# An antibody Fv against a Bursaphelenchus transthyretin-like protein

The starting design is an antibody Fv that sits on a transthyretin-like family protein from Bursaphelenchus, mainly through its heavy-chain loops. All structures and effects on binding described here are computed, not measured.

Target: MLLLTATIVCLVGVVNSESQGITASGGLTCNGEPLTGANVKFIERDRFVFDPDDLVANVKTDSEGMFHITGRTEEITSIEPYLHFYYRCGSTDCQHFSIRIDDKFIETGDDQRPYDFGIREVSNITGVYMHENC

Starting design: VH: EVQLQQSGAELVKPGASVKLSCTASGFTFKSYFMHWVKQRPEQGLEWIGRIYPYNGKTKYDPKFQGKATITADTSSNTAYLQLSSLTSEDTAVYYCARGTIIIYWGQGTTLTVSS VL: DIVLTQSQKFMSTSVGDRVSVTCKASQNVENYLAWYQQKPGQSPKALIYSASYRQSGVPDRFTGSGSGTDFTLTISNVQSEDLAEYFCQQDTGGTYTFGGGTKLEIK

Co-folded model of the target and the binder:
Amino acid sequence: MLLLTATIVCLVGVVNSESQGITASGGLTCNGEPLTGANVKFIERDRFVFDPDDLVANVKTDSEGMFHITGRTEEITSIEPYLHFYYRCGSTDCQHFSIRIDDKFIETGDDQRPYDFGIREVSNITGVYMHENC
Amino acid sequence: EVQLQQSGAELVKPGASVKLSCTASGFTFKSYFMHWVKQRPEQGLEWIGRIYPYNGKTKYDPKFQGKATITADTSSNTAYLQLSSLTSEDTAVYYCARGTIIIYWGQGTTLTVSS
Amino acid sequence: DIVLTQSQKFMSTSVGDRVSVTCKASQNVENYLAWYQQKPGQSPKALIYSASYRQSGVPDRFTGSGSGTDFTLTISNVQSEDLAEYFCQQDTGGTYTFGGGTKLEIK
């Protein structure tokens, strides 16, 4: 009976984390007018780690309702990038929606893939939720 | 609305240089790729290159290295295409376009290179 | 360099027909493939992006299919206003390449 030494050459295959991120630009309107001061957050979800909501970057829409947001994070697997929007339009209550950015726009290394959110009227957006704070 | 307004037609002599312009409105100019695309009569579309005005970085098709120079002026919301050492092969319509996915196009500028 | 080949330069069809425009890539471009329509005297207009996603305002009779190296733009129920040249385009790796174009004539 030959005893094979199970010296598995299972070296820790070096699984390197990689700098990944997004760059996104766009604008918001409220009933046709620029939506100034809305919070735009880049949130990364990591399903392999307990802390699923990593805030990567946060900006506000300018006087023309426009935003430009960029951020990077170190992850072993492909990131799940989301933009979250917090604002008030026609109400004193804070309103919120989120979108998933398509993986085509994930930037690695020096690669640039700016995402065009476009200009969107918030009264036309579905899936809006009320939120405690903007 | 997104608009890309290109400069007027050009008639130039071989050996000269020309600078075409594309003025943008309706969006934050620096935030989006600006492309230049060549179209000769009975020929297809040829991508020349693009600039990211946010940081001024360019990328070119190898065929246009040394022929074309793309620049942008964020204060005037204008992208430029400079073509050097013009020949009859440079006679074409030139388009500017916007986006990582190209959705918006200018109206085109006709360049004629003739003795 | 990635080359896109549209093997038919000209196609002729009739109103109401179904026509398919093909595009073959010299290497795998995943789904990073777009289709453009250019009517005589006009700038190109985006029809399809990411191989199969219709741009806003494009009639649903235009459909894109394929992945990797073989792609098809299908026009169902062809209308007289579909007289145009059709181009495929890829942007894999941050450089852009167009196919040679296919001119569609309506009898």

Numbering is sequential along each chain, not by an antibody scheme. Heavy-chain F33 and Y52 rest against target Q112 and P114, while heavy-chain T100 and I101 cover target F105. Heavy-chain S31 and Y54 reach target H68 on a strand. Two salt bridges join the partners: heavy-chain R98 with target D116, and light-chain D91 with target K104.

## Around target D116 and the light-chain periphery

The first variant is heavy-chain Y32L + R98D + T100A. Y32 hydrogen-bonds to target D116, the salt-bridge partner of R98. T100 lies against target F105 and R113 and hydrogen-bonds to the backbone of P114.

The variant is far inferior to the starting design by the score, and no reliable pose emerges. Replacing both partners of target D116, one with a like charge, is a plausible cause, though the three mutations cannot be separated.

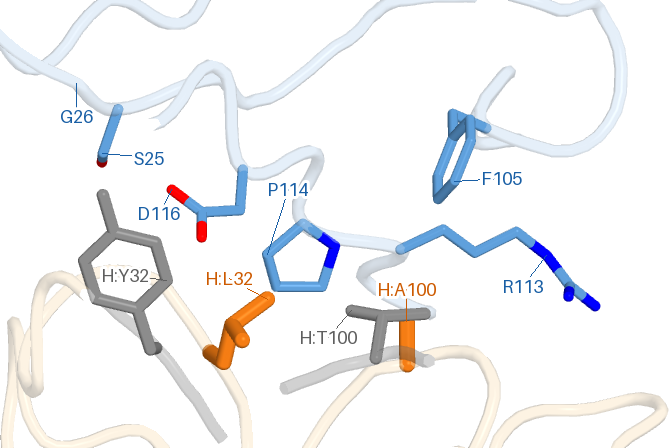
Heavy-chain T100A and Y32L near target F105, P114 and D116, with old side chains gray, new ones orange and target residues blue. Throughout, dashed lines are the polar contacts of just the one model drawn; only those that persist from model to model count as bonds in the text.

Light-chain E30Q + Q55A + T92N changes one residue in each light-chain CDR, none in steady contact with the target.

The calculation strongly disfavors this variant against the starting design and cannot place it with confidence. The contacts do not explain the loss.

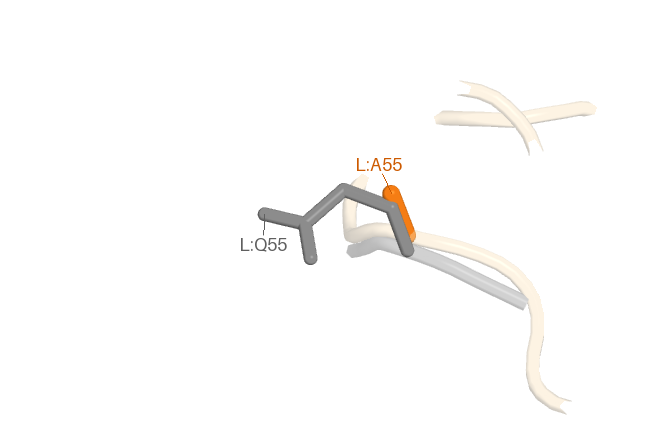
Light-chain Q55A, laid onto the starting pose, with no target residue near enough to draw.

## Target Q112, P114 and K104

Next comes heavy-chain Y52R + T100V with light-chain Y32D. Heavy-chain Y52 leans on target Q112 and P114, heavy-chain T100 meets target F105, R113 and P114, and light-chain Y32 lies along target K104.

By the model, this variant is much less likely to bind than the starting design. Its placement is uncertain, but trading two aromatic faces for charged groups may remove useful packing.

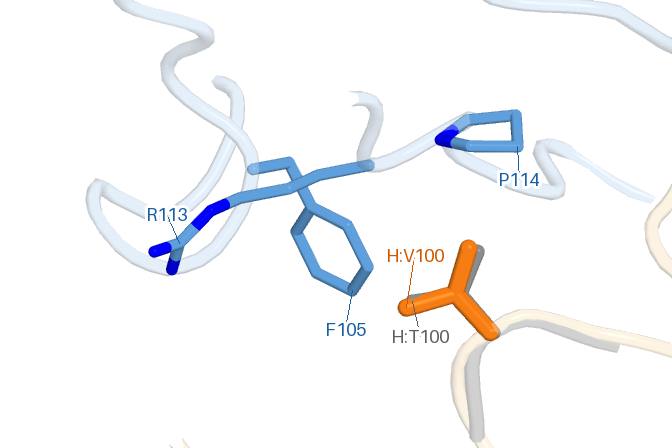
Heavy-chain T100V, laid onto the starting pose, beside target F105, R113 and P114.

Heavy-chain F33I + R98N with light-chain D91E alters a ring that touches target Q112 and P114, along with the binder's side of both salt bridges.

It underperforms the starting design by a wide margin in silico, with no dependable pose. Asparagine cannot supply a countercharge for target D116, and the longer glutamate may fit target K104 less well. Either could contribute, as could the missing ring.

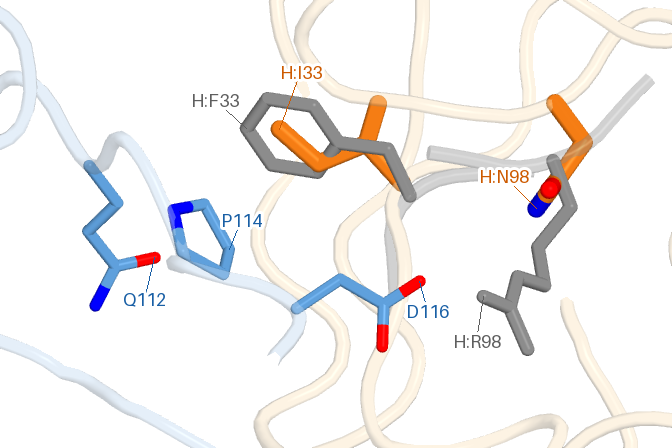
Heavy-chain F33I and R98N with target Q112, P114 and D116.

In heavy-chain S31M + N55T with light-chain Y32N, the original serine hydrogen-bonds to target S25 and H68. The asparagine only grazes target Q112, and the tyrosine contacts target K104.

The score puts this variant far below the starting design, and its pose is unresolved. Methionine lacks the serine hydroxyl, and asparagine offers a lysine much less surface than tyrosine does, so both are suspects.

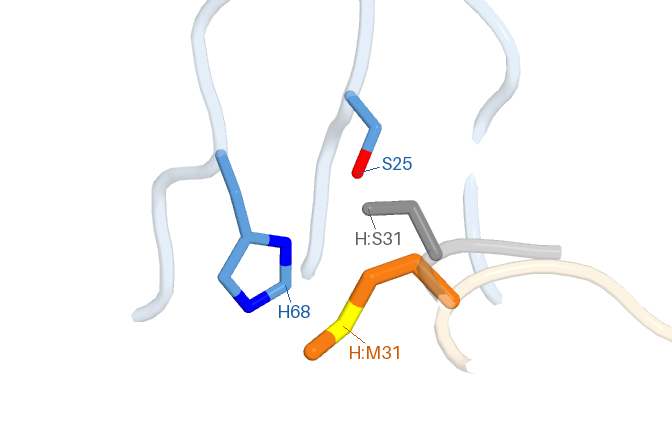
Heavy-chain S31M with target S25 and H68.

Heavy-chain N55T + I101Y with light-chain D91S repeats the mutation beside target Q112 in different company. Heavy-chain I101 sits against target K104 and F105, and light-chain D91 pairs with that same lysine.

Relative to the starting design, the combination is heavily disfavored by the calculation. No trustworthy contacts are available. Target K104 presumably loses its countercharge, and the bulky tyrosine may crowd it.

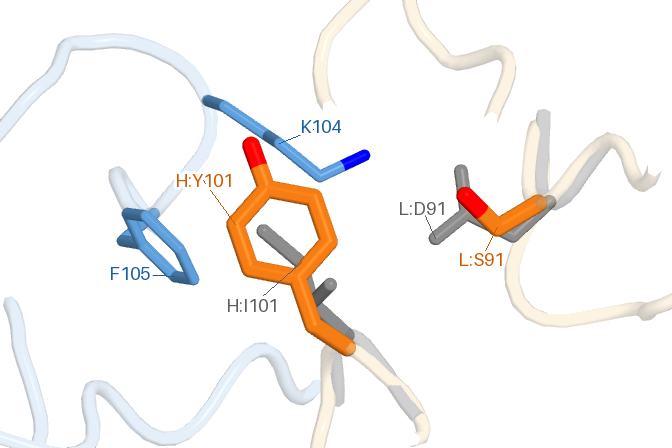
Heavy-chain I101Y and light-chain D91S, laid onto the starting pose, with target K104 and F105.

Heavy-chain R50N + Y52F comes with light-chain Y32S. Heavy-chain R50 brushes target Q112, heavy-chain Y52 covers target Q112 and P114, and light-chain Y32 flanks target K104.

This variant is far inferior by the score and has no settled pose, so the starting design remains the running best. Every variant that removes the light-chain Y32 ring fares poorly, which suggests that it matters, although it never changes alone.

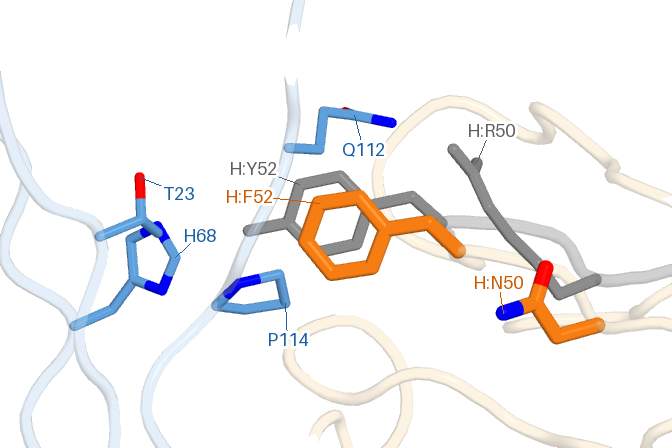
Heavy-chain Y52F and R50N with target T23, H68, Q112 and P114.

## Target D62 to H68

Heavy-chain T28R + Y54R is combined with light-chain S50E. Heavy-chain T28 only skims target M66, heavy-chain Y54 rests on target H68, and light-chain S50 has marginal contact with target K104.

The variant outperforms the starting design in silico and becomes the running best, with all three mutations carried forward. The pose shifts. Heavy-chain R28 forms salt bridges with target D62 and E64 and lies against M66, while heavy-chain R54 keeps the packing on target H68 and adds a hydrogen bond.

Arginine's reach and charge suit the acidic pair, which probably helps, though no variant isolates it. Light-chain E50 ends up near the like-charged target D102 and may simply be tolerated.

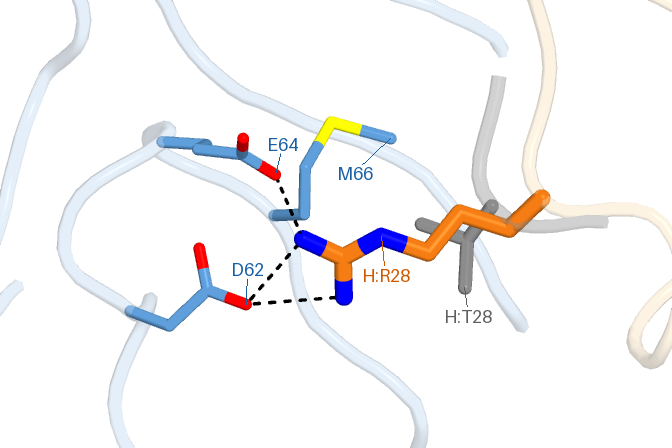
Heavy-chain T28R with target D62, E64 and M66.

## Target K104 to P114

Heavy-chain F33M + N55T + T100Y is made on this running best. In the shifted pose, F33 contacts target Q112 and P114, and N55 hydrogen-bonds to target Q112. T100 touches target F105 and hydrogen-bonds to the backbone of P114.

The calculation favors the variant, and all three mutations pass into the new running best. Heavy-chain Y100 gives up the backbone bond but spreads across target K104, F105, R113 and P114. Heavy-chain M33 retains target P114, and heavy-chain T55 both bonds to and packs against target Q112. Elsewhere, heavy-chain K57 gains a hydrogen bond to the backbone of target D110, while heavy-chain S31 loses its bond to target S25.

Broader aromatic packing plausibly outweighs the lost bonds. Heavy-chain N55T also appears in two disfavored variants, a reminder that a group's outcome is no verdict on each member.

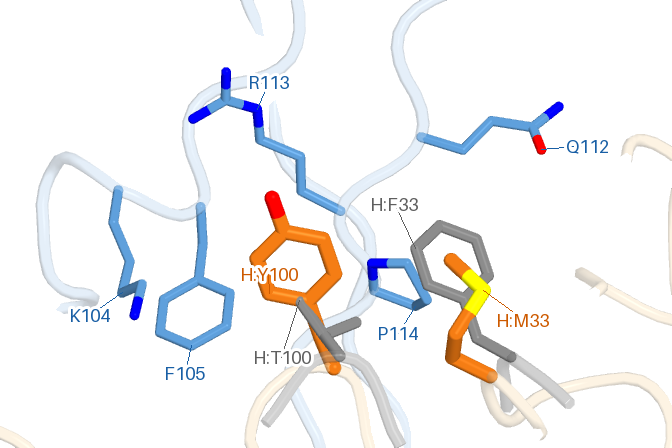
Heavy-chain T100Y and F33M with target K104, F105, Q112, R113 and P114.

## The target strands and neighboring loops

Heavy-chain S31D + R54H + T55I follows. S31 now only brushes target S25, H68 and P114. R54 and T55 hydrogen-bond to and pack against target H68 and Q112, respectively.

By the model, binding is much less likely than for the running best, and no pose is convincing. Isoleucine cannot make a side-chain hydrogen bond, and histidine may be too short to stand in for arginine.

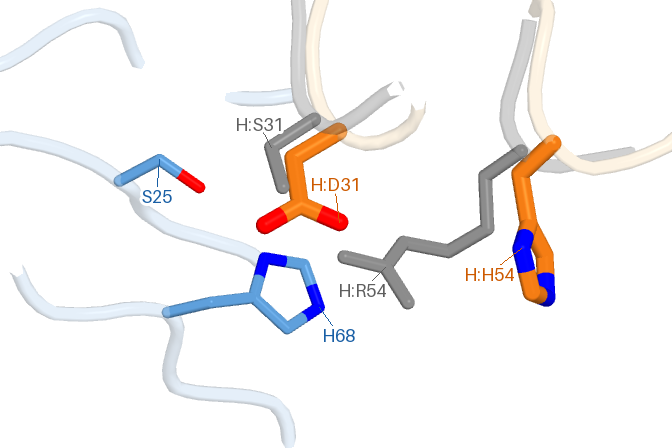
Heavy-chain R54H and S31D, laid onto the running best's pose, with target S25 and H68.

Heavy-chain G26F + R98L is paired with light-chain E50A. The glycine scarcely reaches target M66, the arginine bridges to target D116, and the glutamate sits near target D102.

This variant greatly underperforms the running best in silico and cannot be placed reliably. Any relief of repulsion at target D102 seems outweighed, perhaps by the lost salt bridge or by a large ring replacing a flexible glycine.

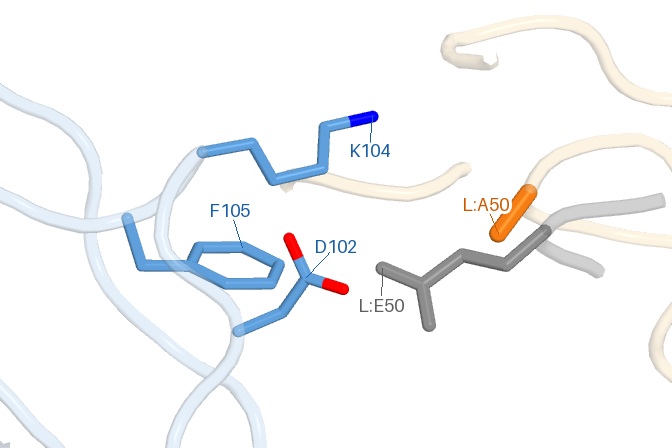
Light-chain E50A with target D102, K104 and F105.

Heavy-chain R28T + M33F + Y100T restores three starting residues. R28 engages target D62, E64 and M66, M33 touches target P114, and Y100 spans target K104, F105, R113 and P114.

The result is far inferior to the running best by the score. Heavy-chain T28 again just grazes target M66, heavy-chain F33 regains target Q112, and heavy-chain T100 keeps target F105 and recovers its backbone bond to P114. The bond from heavy-chain S31 to target S25 returns, while that from heavy-chain K57 to target D110 goes. The recovered contacts apparently cannot replace the salt bridges and broad packing.

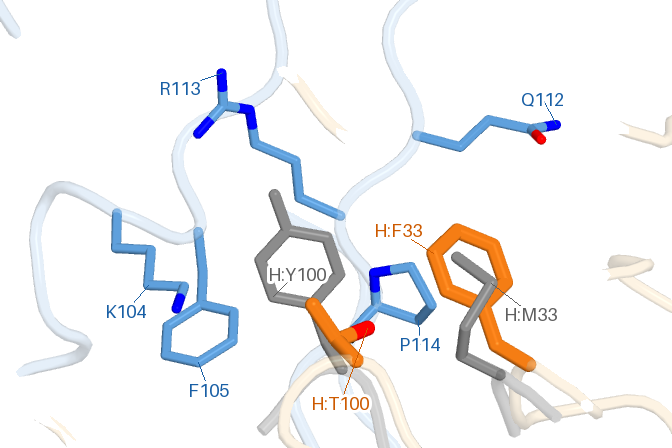
Heavy-chain Y100T and M33F with target K104, F105, Q112, R113 and P114.

In heavy-chain Y52H + R54F + Y104D, the original Y52 rests on target Q112 and P114, and R54 bonds to target H68. Heavy-chain Y104 has no lasting target contact.

The calculation strongly favors the running best over this variant, whose pose is indeterminate. Phenylalanine cannot reproduce arginine's hydrogen bond, and the smaller histidine may cover the target loop less well.

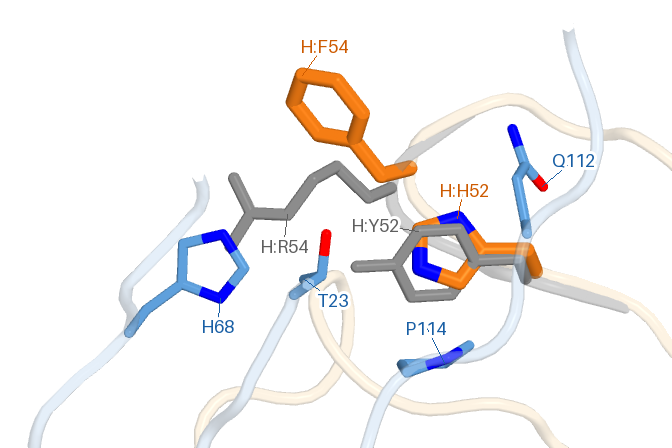
Heavy-chain Y52H and R54F, laid onto the running best's pose, with target T23, H68, Q112 and P114.

Heavy-chain R54L + Y104N with light-chain D91H changes the partner of target H68, the same noncontacting tyrosine, and the aspartate paired with target K104.

The model rates this variant far less likely to bind than the running best and gives no firm pose. Losing a hydrogen bond and a salt bridge is a reasonable explanation, though an indirect effect of heavy-chain Y104N on loop shape is also possible.

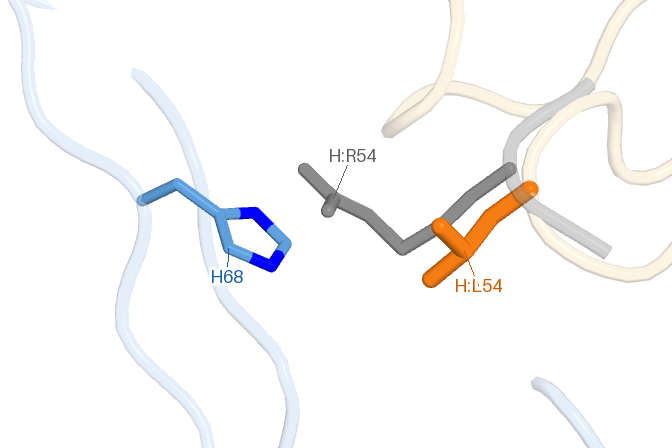
Heavy-chain R54L, laid onto the running best's pose, with target H68.

## The whole interface

The overall best carries heavy-chain T28R + F33M + Y54R + N55T + T100Y and light-chain S50E. It is far superior to the starting design by the score, and its interface is predicted with moderate confidence.

Final design: VH: EVQLQQSGAELVKPGASVKLSCTASGFRFKSYMMHWVKQRPEQGLEWIGRIYPRTGKTKYDPKFQGKATITADTSSNTAYLQLSSLTSEDTAVYYCARGYIIIYWGQGTTLTVSS VL: DIVLTQSQKFMSTSVGDRVSVTCKASQNVENYLAWYQQKPGQSPKALIYEASYRQSGVPDRFTGSGSGTDFTLTISNVQSEDLAEYFCQQDTGGTYTFGGGTKLEIK

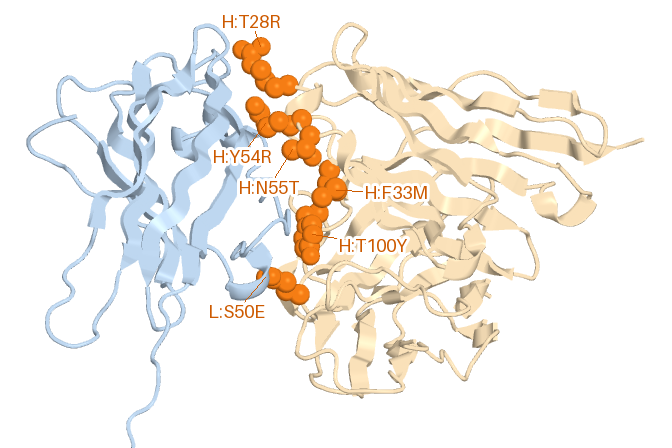
The final complex, with the target pale blue, the binder pale orange and side chains that differ from the start as orange spheres.

Because mutations come in groups, preferences at single positions are inferences. The predictions favor complementary charges: heavy-chain R28 at target D62 and E64, heavy-chain R98 at target D116, heavy-chain K57 at target D110, and light-chain D91 at target K104.

They also favor broad packing surfaces, with heavy-chain Y100 across target F105 and its neighbors, heavy-chain Y52 and M33 on target P114, heavy-chain Y32 against target S25 and D116, and light-chain Y32 along target K104. Target H68 and Q112 suit side chains that both pack and hydrogen-bond, here heavy-chain R54 and T55.

The predictions disfavor combinations that disturb the salt bridges, shrink the contacting tyrosines, or put purely hydrophobic residues at heavy-chain 54 or 55. Even CDR positions with no steady target contact should not be assumed free to change.